User: The target is a DUF3575 domain-containing protein from Flavobacteriaceae.

Target sequence: MKKILLLFFVCTSSIINAQQEQDSDETKQELKFNLAMSIAGVPELTYEYFLEDNSSVGASIAIGLENAEDMSLRFILSPYYRLFFGKKKNAGFFIEANSAIATYRDIYNRYEYYYDDNGEYREDSISVYDKKTTNFGLGAAVGFKLLTRNNYIGEIYAGAGRLFGDSNDIEVYPRVGITIGKRF

Starting minibinder: SFKRFLKFILHLSKRLIIVIRYLIDYLKNNDHSEAGKRAVEILETGLKIVQIVKEITEELLAALN

Modelled complex:
Amino acid sequence: MKKILLLFFVCTSSIINAQQEQDSDETKQELKFNLAMSIAGVPELTYEYFLEDNSSVGASIAIGLENAEDMSLRFILSPYYRLFFGKKKNAGFFIEANSAIATYRDIYNRYEYYYDDNGEYREDSISVYDKKTTNFGLGAAVGFKLLTRNNYIGEIYAGAGRLFGDSNDIEVYPRVGITIGKRF
Amino acid sequence: SFKRFLKFILHLSKRLIIVIRYLIDYLKNNDHSEAGKRAVEILETGLKIVQIVKEITEELLAALN
Repeated sequence: MKKILLLFFVCTSSIINAQQEQDSDETKQELKFNLAMSIAGVPELTYEYFLEDNSSVGASIAIGLENAEDMSLRFILSPYYRLFFGKKKNAGFFIEANSAIATYRDIYNRYEYYYDDNGEYREDSISVYDKKTTNFGLGAAVGFKLLTRNNYIGEIYAGAGRLFGDSNDIEVYPRVGITIGKRF
Repeated sequence: SFKRFLKFILHLSKRLIIVIRYLIDYLKNNDHSEAGKRAVEILETGLKIVQIVKEITEELLAALN
């Protein structure tokens, strides 16, 4: 956790320094922080690069900081592509196609059953089985990006995707956000 | 499973409700400007939406049990 916070700080500092060389004239990229995911215990940072005035690519990385039973999500890396339908450059209503590499943690008890030297039946709990599973997924989202004249941005978006694996069940990952960020 | 996704949505919605209520109370007590009043209106609308999401998620989880 401390190393992750340090990496976040270093990345943020590097982008801020690069931004100072560009006036507010023509921006090409954004750095964003997801407040909603952070409130959920899964802080998320996003970098977005503008391809055209109405399209962009980016990647989001989120790391689960909590080990609660209802918080099995440990890691998502989500590259994405967005199309914008607003009047301002890379802003307004957007649709998003995304993919994900997501890691979930499952905790199981394993029990071993055997007969001891006296022929007595015994049950031992070996330990809590801690398994992390990483799967690839594809998804979509829709949302809205607001741009201020000082190149600050705010977003709200919602979506989801399907993870592919060897499970018989449909696995779904979230793509939700209330973000703040800066364009440069 | 789909239950894992719904549990995450429920977890998020519960925490969002707490944070939004705190912000509403803070702004009502400490910011009487027109901007503050508009922010409260937006937050109250957001709170209603998140409460509906929470309720739907709870019903879906109950139906899957």

Every structure and binding effect discussed here is a computational prediction, not a measurement. Is Ser1Pro with Phe5Met in the binder predicted to gain affinity?

Advisor: No, predicted affinity falls sharply. In the starting binder, Ser1 makes a backbone hydrogen bond to target Glu171, and Phe5, in the first helix, rests against target Ala160, Val172, Tyr173 and Pro174. Proline restricts the backbone, and methionine replaces a flat ring with a flexible chain. Either could be responsible, and the candidate cannot be placed reliably on the target. The starting sequence remains the working design.

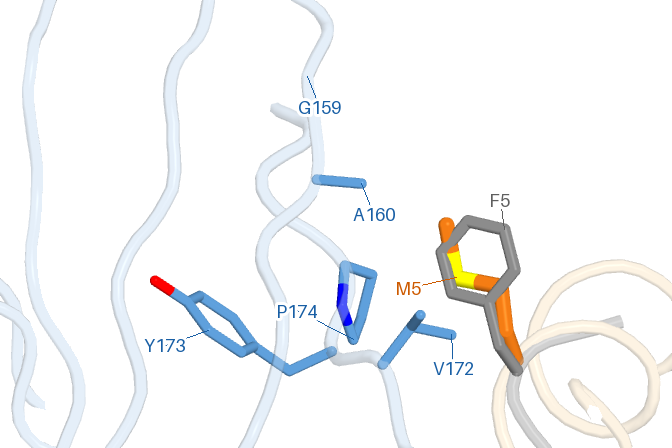
Phe5Met is shown with the old side chain in gray, the new one in orange, and target Gly159, Ala160, Val172, Tyr173 and Pro174 in blue. Dashes in these pictures mark polar contacts in a single prediction; the text counts only contacts that most of the models share.

User: Do Arg4Lys and Val19Trp leave predicted binding intact?

Advisor: No, they are predicted to impair it severely, and both are dropped. On the binder's first helix, Arg4 lies against target Tyr104 and forms a salt bridge with target Asp106, while Val19 meets target Ile39. Lysine keeps the charge but lacks arginine's broad, flat tip, and tryptophan may be too bulky for valine's place. With no trustworthy model of this complex, both explanations are inferences.

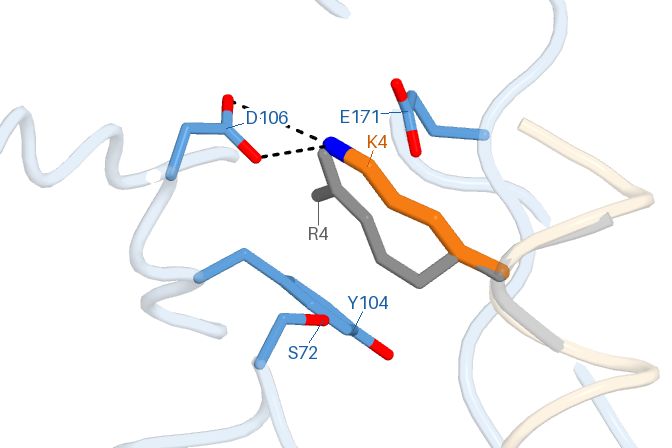
Arg4Lys is shown with target Ser72, Tyr104, Asp106 and Glu171.

User: Are Ser1Asp and Arg15Ile expected to make the binder stick better?

Advisor: No, modelled binding is far worse, so the working design stands. Arg15, in the binder's first helix, leans on target Ile39, hydrogen-bonds to its backbone and pairs with target Glu66. An isoleucine side chain can make neither polar interaction, and Asp1 would bring negative charge near target Glu171. Both are plausible costs, though no dependable bound arrangement emerges.

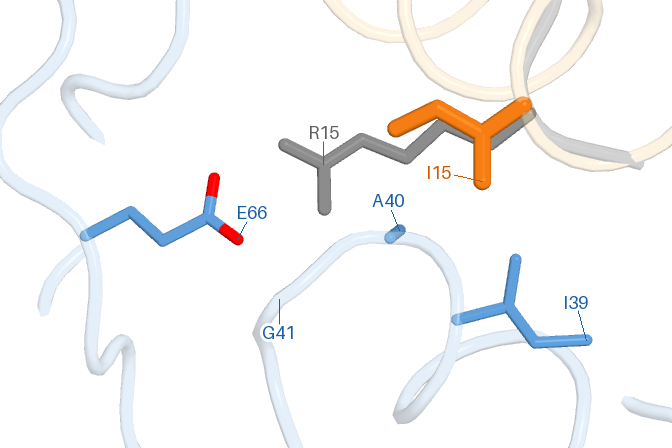
Arg15Ile is overlaid on the earlier design's pose, beside target Ile39, Ala40, Gly41 and Glu66.

User: Is Arg4Trp with Arg15Leu a gain-of-affinity pair in the predictions?

Advisor: No, computed affinity drops steeply, and neither is kept. The binder gives up the arginines that pair with target Asp106 and Glu66, and its position on the target becomes uncertain. Hydrophobic bulk seems a poor substitute for positive charge here, although the two mutations cannot be judged separately.

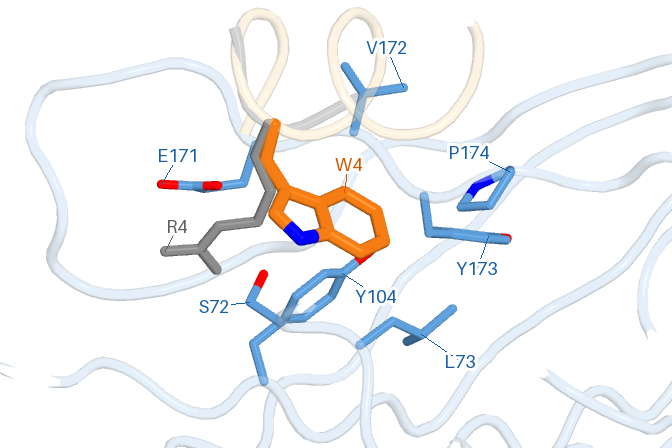
Arg4Trp is overlaid on the earlier design's pose, near target residues including Ser72, Tyr104, Glu171 and Tyr173.

User: Does modelled binding stay intact with Lys14Arg and Glu55Asp?

Advisor: Yes, it is predicted to be essentially untouched. Binder position 14 is in the first helix and position 55 in the second, and neither holds a lasting contact with the target before or after. Both mutations also preserve charge, which fits the result. They are not carried forward.

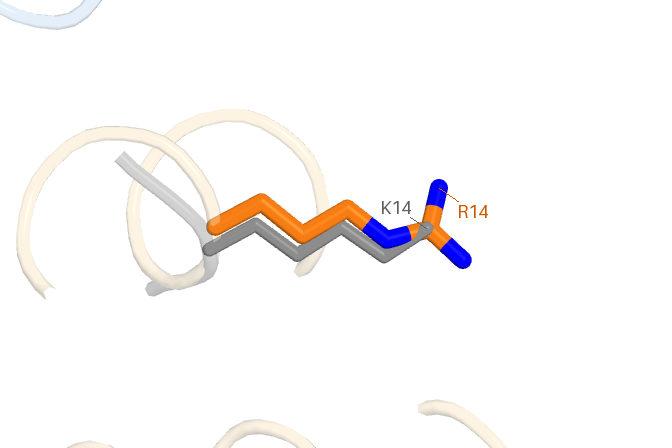
Lys14Arg is shown with no target residue close enough to draw.

User: Do Lys3Glu and His11Arg give a better predicted grip on the target?

Advisor: Yes, predicted binding improves, and this candidate becomes the working design. His11, in the binder's first helix, sits against target Ala40 and hydrogen-bonds to its backbone. Arg11 keeps that bond, adds salt bridges to target Glu66 and Asp70, and lies along target Asp70 and Met71. Its long, positive side chain appears well suited to this acidic loop. Binder position 3 has no stable contact in either form, so Arg11 is the likelier contributor, but no candidate isolates it.

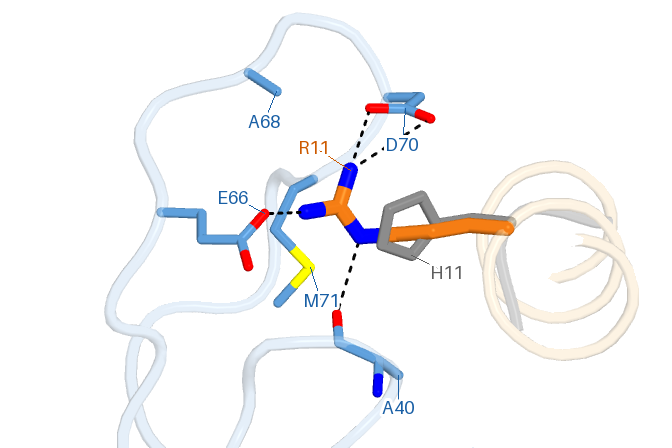
His11Arg is shown with target Ala40, Glu66, Ala68, Asp70 and Met71.

User: Is Lys7Arg predicted to be a gain-of-affinity mutation?

Advisor: No, computed affinity is about the same. Lys7, in the binder's first helix, only grazes target Asp70, and Arg7 finds no regular partner. Binder Arg11 also stops resting against target Asp70, though their salt bridge remains. Exchanging one positive side chain for another seems to offer little here, and Lys7 stays.

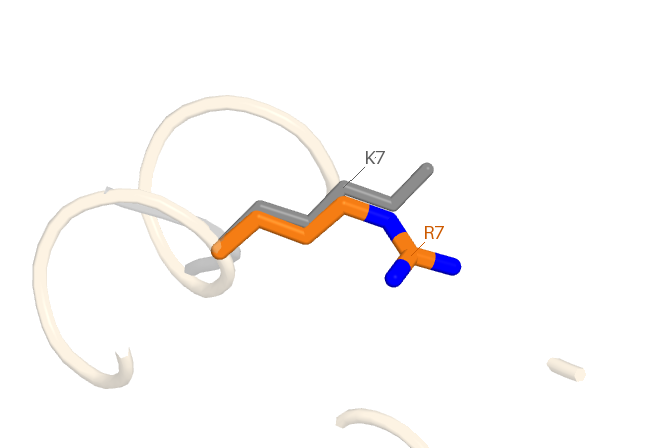
Lys7Arg is shown with no target residue within drawing distance.

User: Does Phe2Ile leave computed binding intact?

Advisor: Yes, predicted binding hardly moves. Near the start of the binder's first helix, phenylalanine and isoleucine both just brush target Ile170 and Val172, which suggests the ring adds little. The working design keeps Phe2.

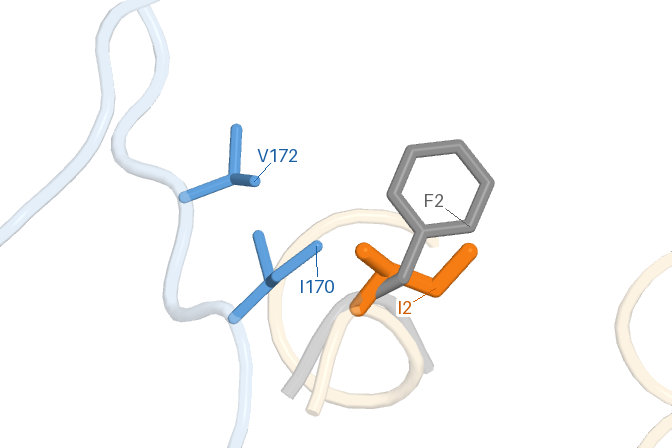
Phe2Ile is shown with target Ile170 and Val172.

User: Is the binder expected to stick better with Glu55Lys and Leu60Gln?

Advisor: Yes, modelled binding improves, and both join the working design. The contacts do not explain why. These positions in the binder's second helix make no sustained contact before or after, and the only change noted elsewhere is that binder Arg11 no longer rests against target Asp70. A more positive overall charge might suit the acidic site, but that is conjecture, and neither mutation is tested alone.

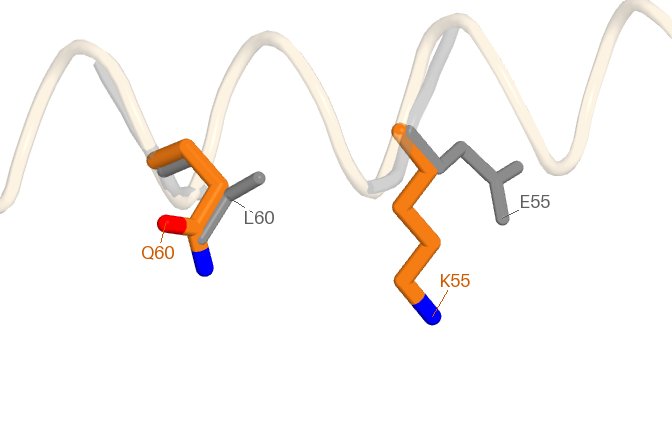
Glu55Lys and Leu60Gln are shown with no target residue near enough to draw.

User: Do Ser1His and Leu16Ile bring a predicted gain in affinity?

Advisor: No, they reduce predicted affinity and are set aside. In the current working design, Ser1 only skims target Asp169, Ile170 and Glu171. His1 settles against the first of these and makes backbone hydrogen bonds with the other two. In the binder's first helix, Leu16 lightly touches target Ile39 and Ile178, as does Ile16, which also grazes target Ala36. The added contacts do not account for the loss. Isoleucine branches close to the backbone and may suit the helix less well, but the histidine could also be responsible.

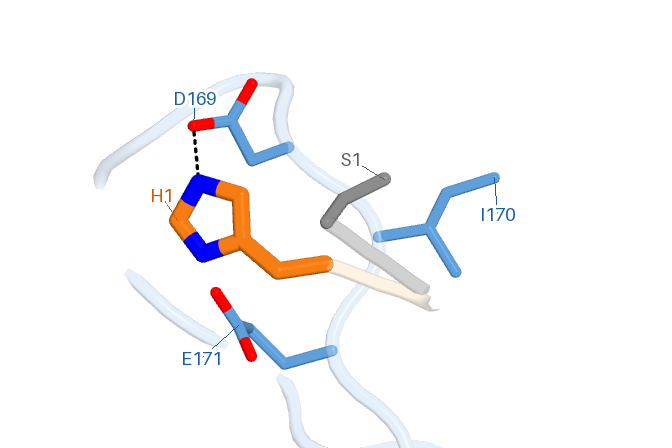
Ser1His is shown with target Asp169, Ile170 and Glu171.

User: Is predicted binding preserved with Arg4Asn and Leu12Glu?

Advisor: No, it is computed to suffer badly, and the working design is unchanged. Binder Arg4 now lies against target Ser72 and Tyr104 and bridges to target Asp106 and Glu171, a role that short, neutral asparagine is unlikely to fill. Leu12, in the binder's first helix, covers target Ala36 and Ala40, where glutamate would press a charge onto a nonpolar surface. The candidate has no reliable bound model to show which matters more.

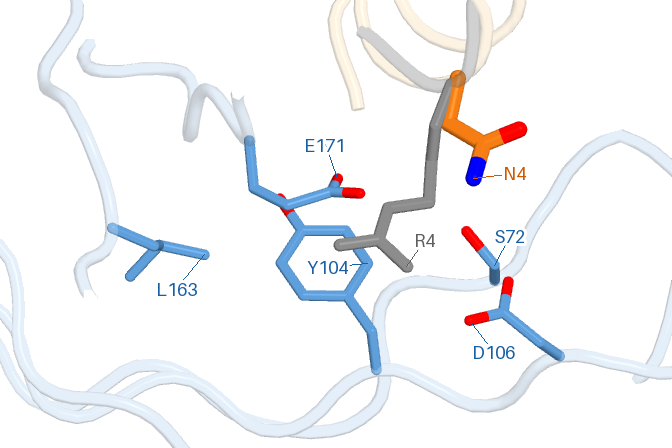
Arg4Asn is overlaid on the earlier design's pose, with target Ser72, Tyr104, Asp106, Leu163 and Glu171.

User: On the current working design, is Phe2Ile predicted to make the binder stick better?

Advisor: Yes, it improves predicted binding and is carried forward. Here binder Phe2 rests on target Val172, whereas Ile2 makes only glancing contact with target Ile170 and Val172. Farther along the helix, binder Arg11 again lies against target Asp70. A subtle shift in seating might be involved, but the local contacts offer no clear reason. The same mutation is neutral before Glu55Lys and Leu60Gln, so its effect may depend on the surrounding sequence or reflect variation between predictions.

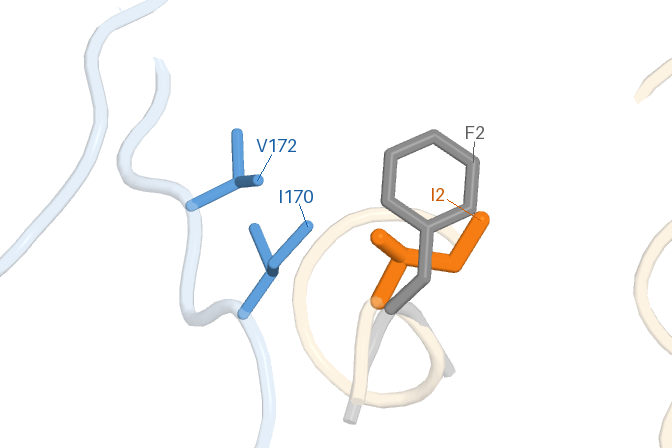
Phe2Ile is shown beside target Ile170 and Val172.

User: Is Arg4Met with Leu12Val expected to raise affinity?

Advisor: No, expected affinity is much lower, and both are discarded. Methionine is long but cannot reproduce binder Arg4's salt bridges to target Asp106 and Glu171. Valine is nonpolar like leucine, yet may be too short to cover target Ala36 and Ala40. The binder's placement is too uncertain to describe new contacts.

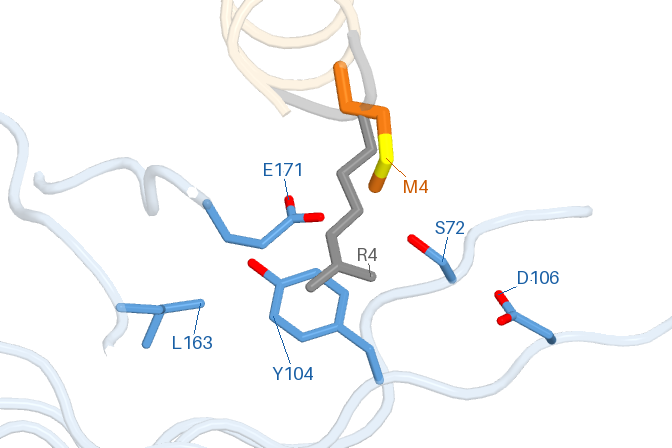
Arg4Met is shown with target Ser72, Tyr104, Asp106, Leu163 and Glu171.

User: Do Phe5Leu and Leu16Ile leave modelled binding intact?

Advisor: No, they greatly weaken it in the predictions, and neither is adopted. Binder Phe5 spans target Ala160, Val172, Tyr173 and Pro174, while Leu16 only just reaches target Ile39 and Ile178. No convincing complex emerges for this candidate. Losing the ring is a plausible cause, but Leu16Ile also appears in an earlier setback and may share the blame.

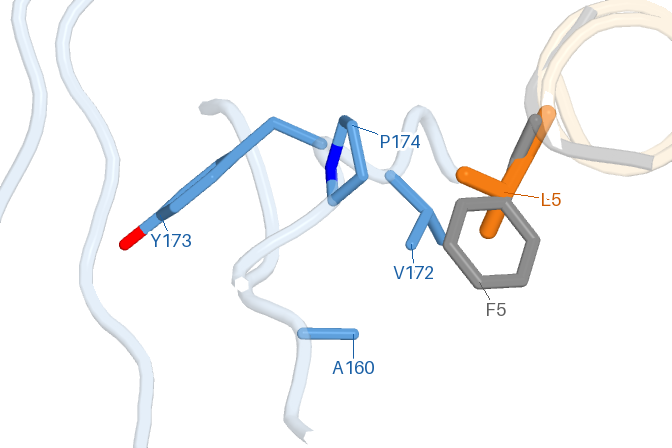
Phe5Leu is overlaid on the earlier design's pose, with target Ala160, Val172, Tyr173 and Pro174.

User: Does Phe5Ile alone tighten the binder's predicted hold?

Advisor: No, predicted binding gets worse, so Phe5 stays. Binder Ile5 still meets target Val172 and Pro174 but loses target Ala160 and Tyr173. This candidate isolates the position, and it suggests that being hydrophobic is not enough: the patch seems to favor the reach and flat face of a ring. That also fits the paired candidates carrying methionine or leucine here.

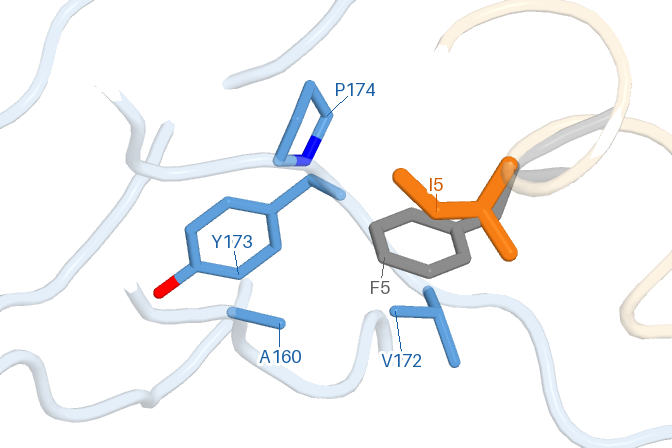
Phe5Ile is shown with target Ala160, Val172, Tyr173 and Pro174.

User: Are Arg4Val and Arg15Ile a gain-of-affinity combination in the predictions?

Advisor: No, computed affinity is far lower, and the working design is retained. Neither branched, nonpolar side chain can replace the salt bridges from binder Arg4 to target Asp106 and Glu171, or from binder Arg15 to target Glu66. The side-chain hydrogen bond to target Ile39's backbone would go too. These losses probably explain why no credible bound position is found.

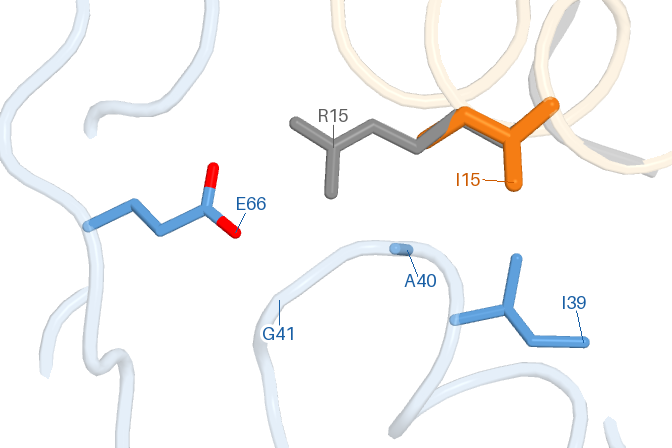
Arg15Ile is overlaid on the earlier design's pose, near target Ile39, Ala40, Gly41 and Glu66.

User: Which design comes out best, and what does this target want from a binder?

Advisor: The best carries Phe2Ile, Lys3Glu, His11Arg, Glu55Lys and Leu60Gln. Its predicted binding is far better than the starting binder's, and its interface is modelled with confidence.

Final sequence: SIERFLKFILRLSKRLIIVIRYLIDYLKNNDHSEAGKRAVEILETGLKIVQIVKKITEEQLAALN

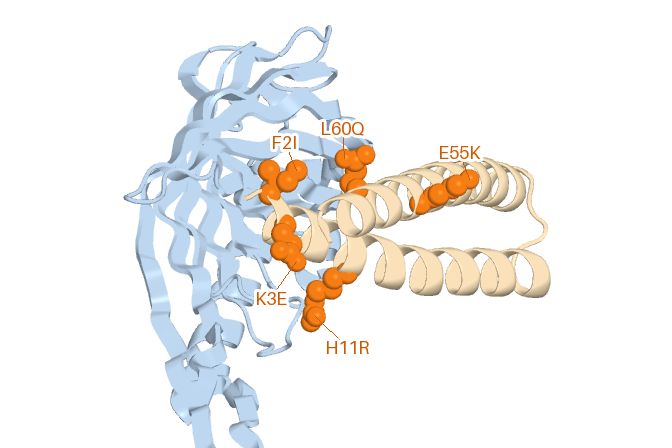
The whole final complex is shown with the target in pale blue, the binder in pale orange, and side chains that differ from the start as orange spheres.

The predictions favor a helix that combines nonpolar contacts with arginines reaching the target's acidic residues. Binder Phe5 covers target Ala160, Val172, Tyr173 and Pro174, and its ring has the most direct support. Binder Phe8 meets target Met37, Ala40, Met71 and Pro174, though it is never varied. Binder Leu12 on target Ala36 and Ala40, and binder Val19 on target Ile39, continue the nonpolar face.

Arginine appears favored at binder position 4 for target Tyr104, Asp106 and Glu171, at position 11 for target Glu66, Asp70 and the Ala40 backbone, and at position 15 for target Glu66 and the Ile39 backbone.

The predictions disfavor trading the ring at binder position 5 for a nonaromatic chain. On the less direct evidence of paired mutations, they also argue against replacing Arg4, even with lysine, making position 15 nonpolar, charging or shortening Leu12, and placing isoleucine at 16 or tryptophan at 19.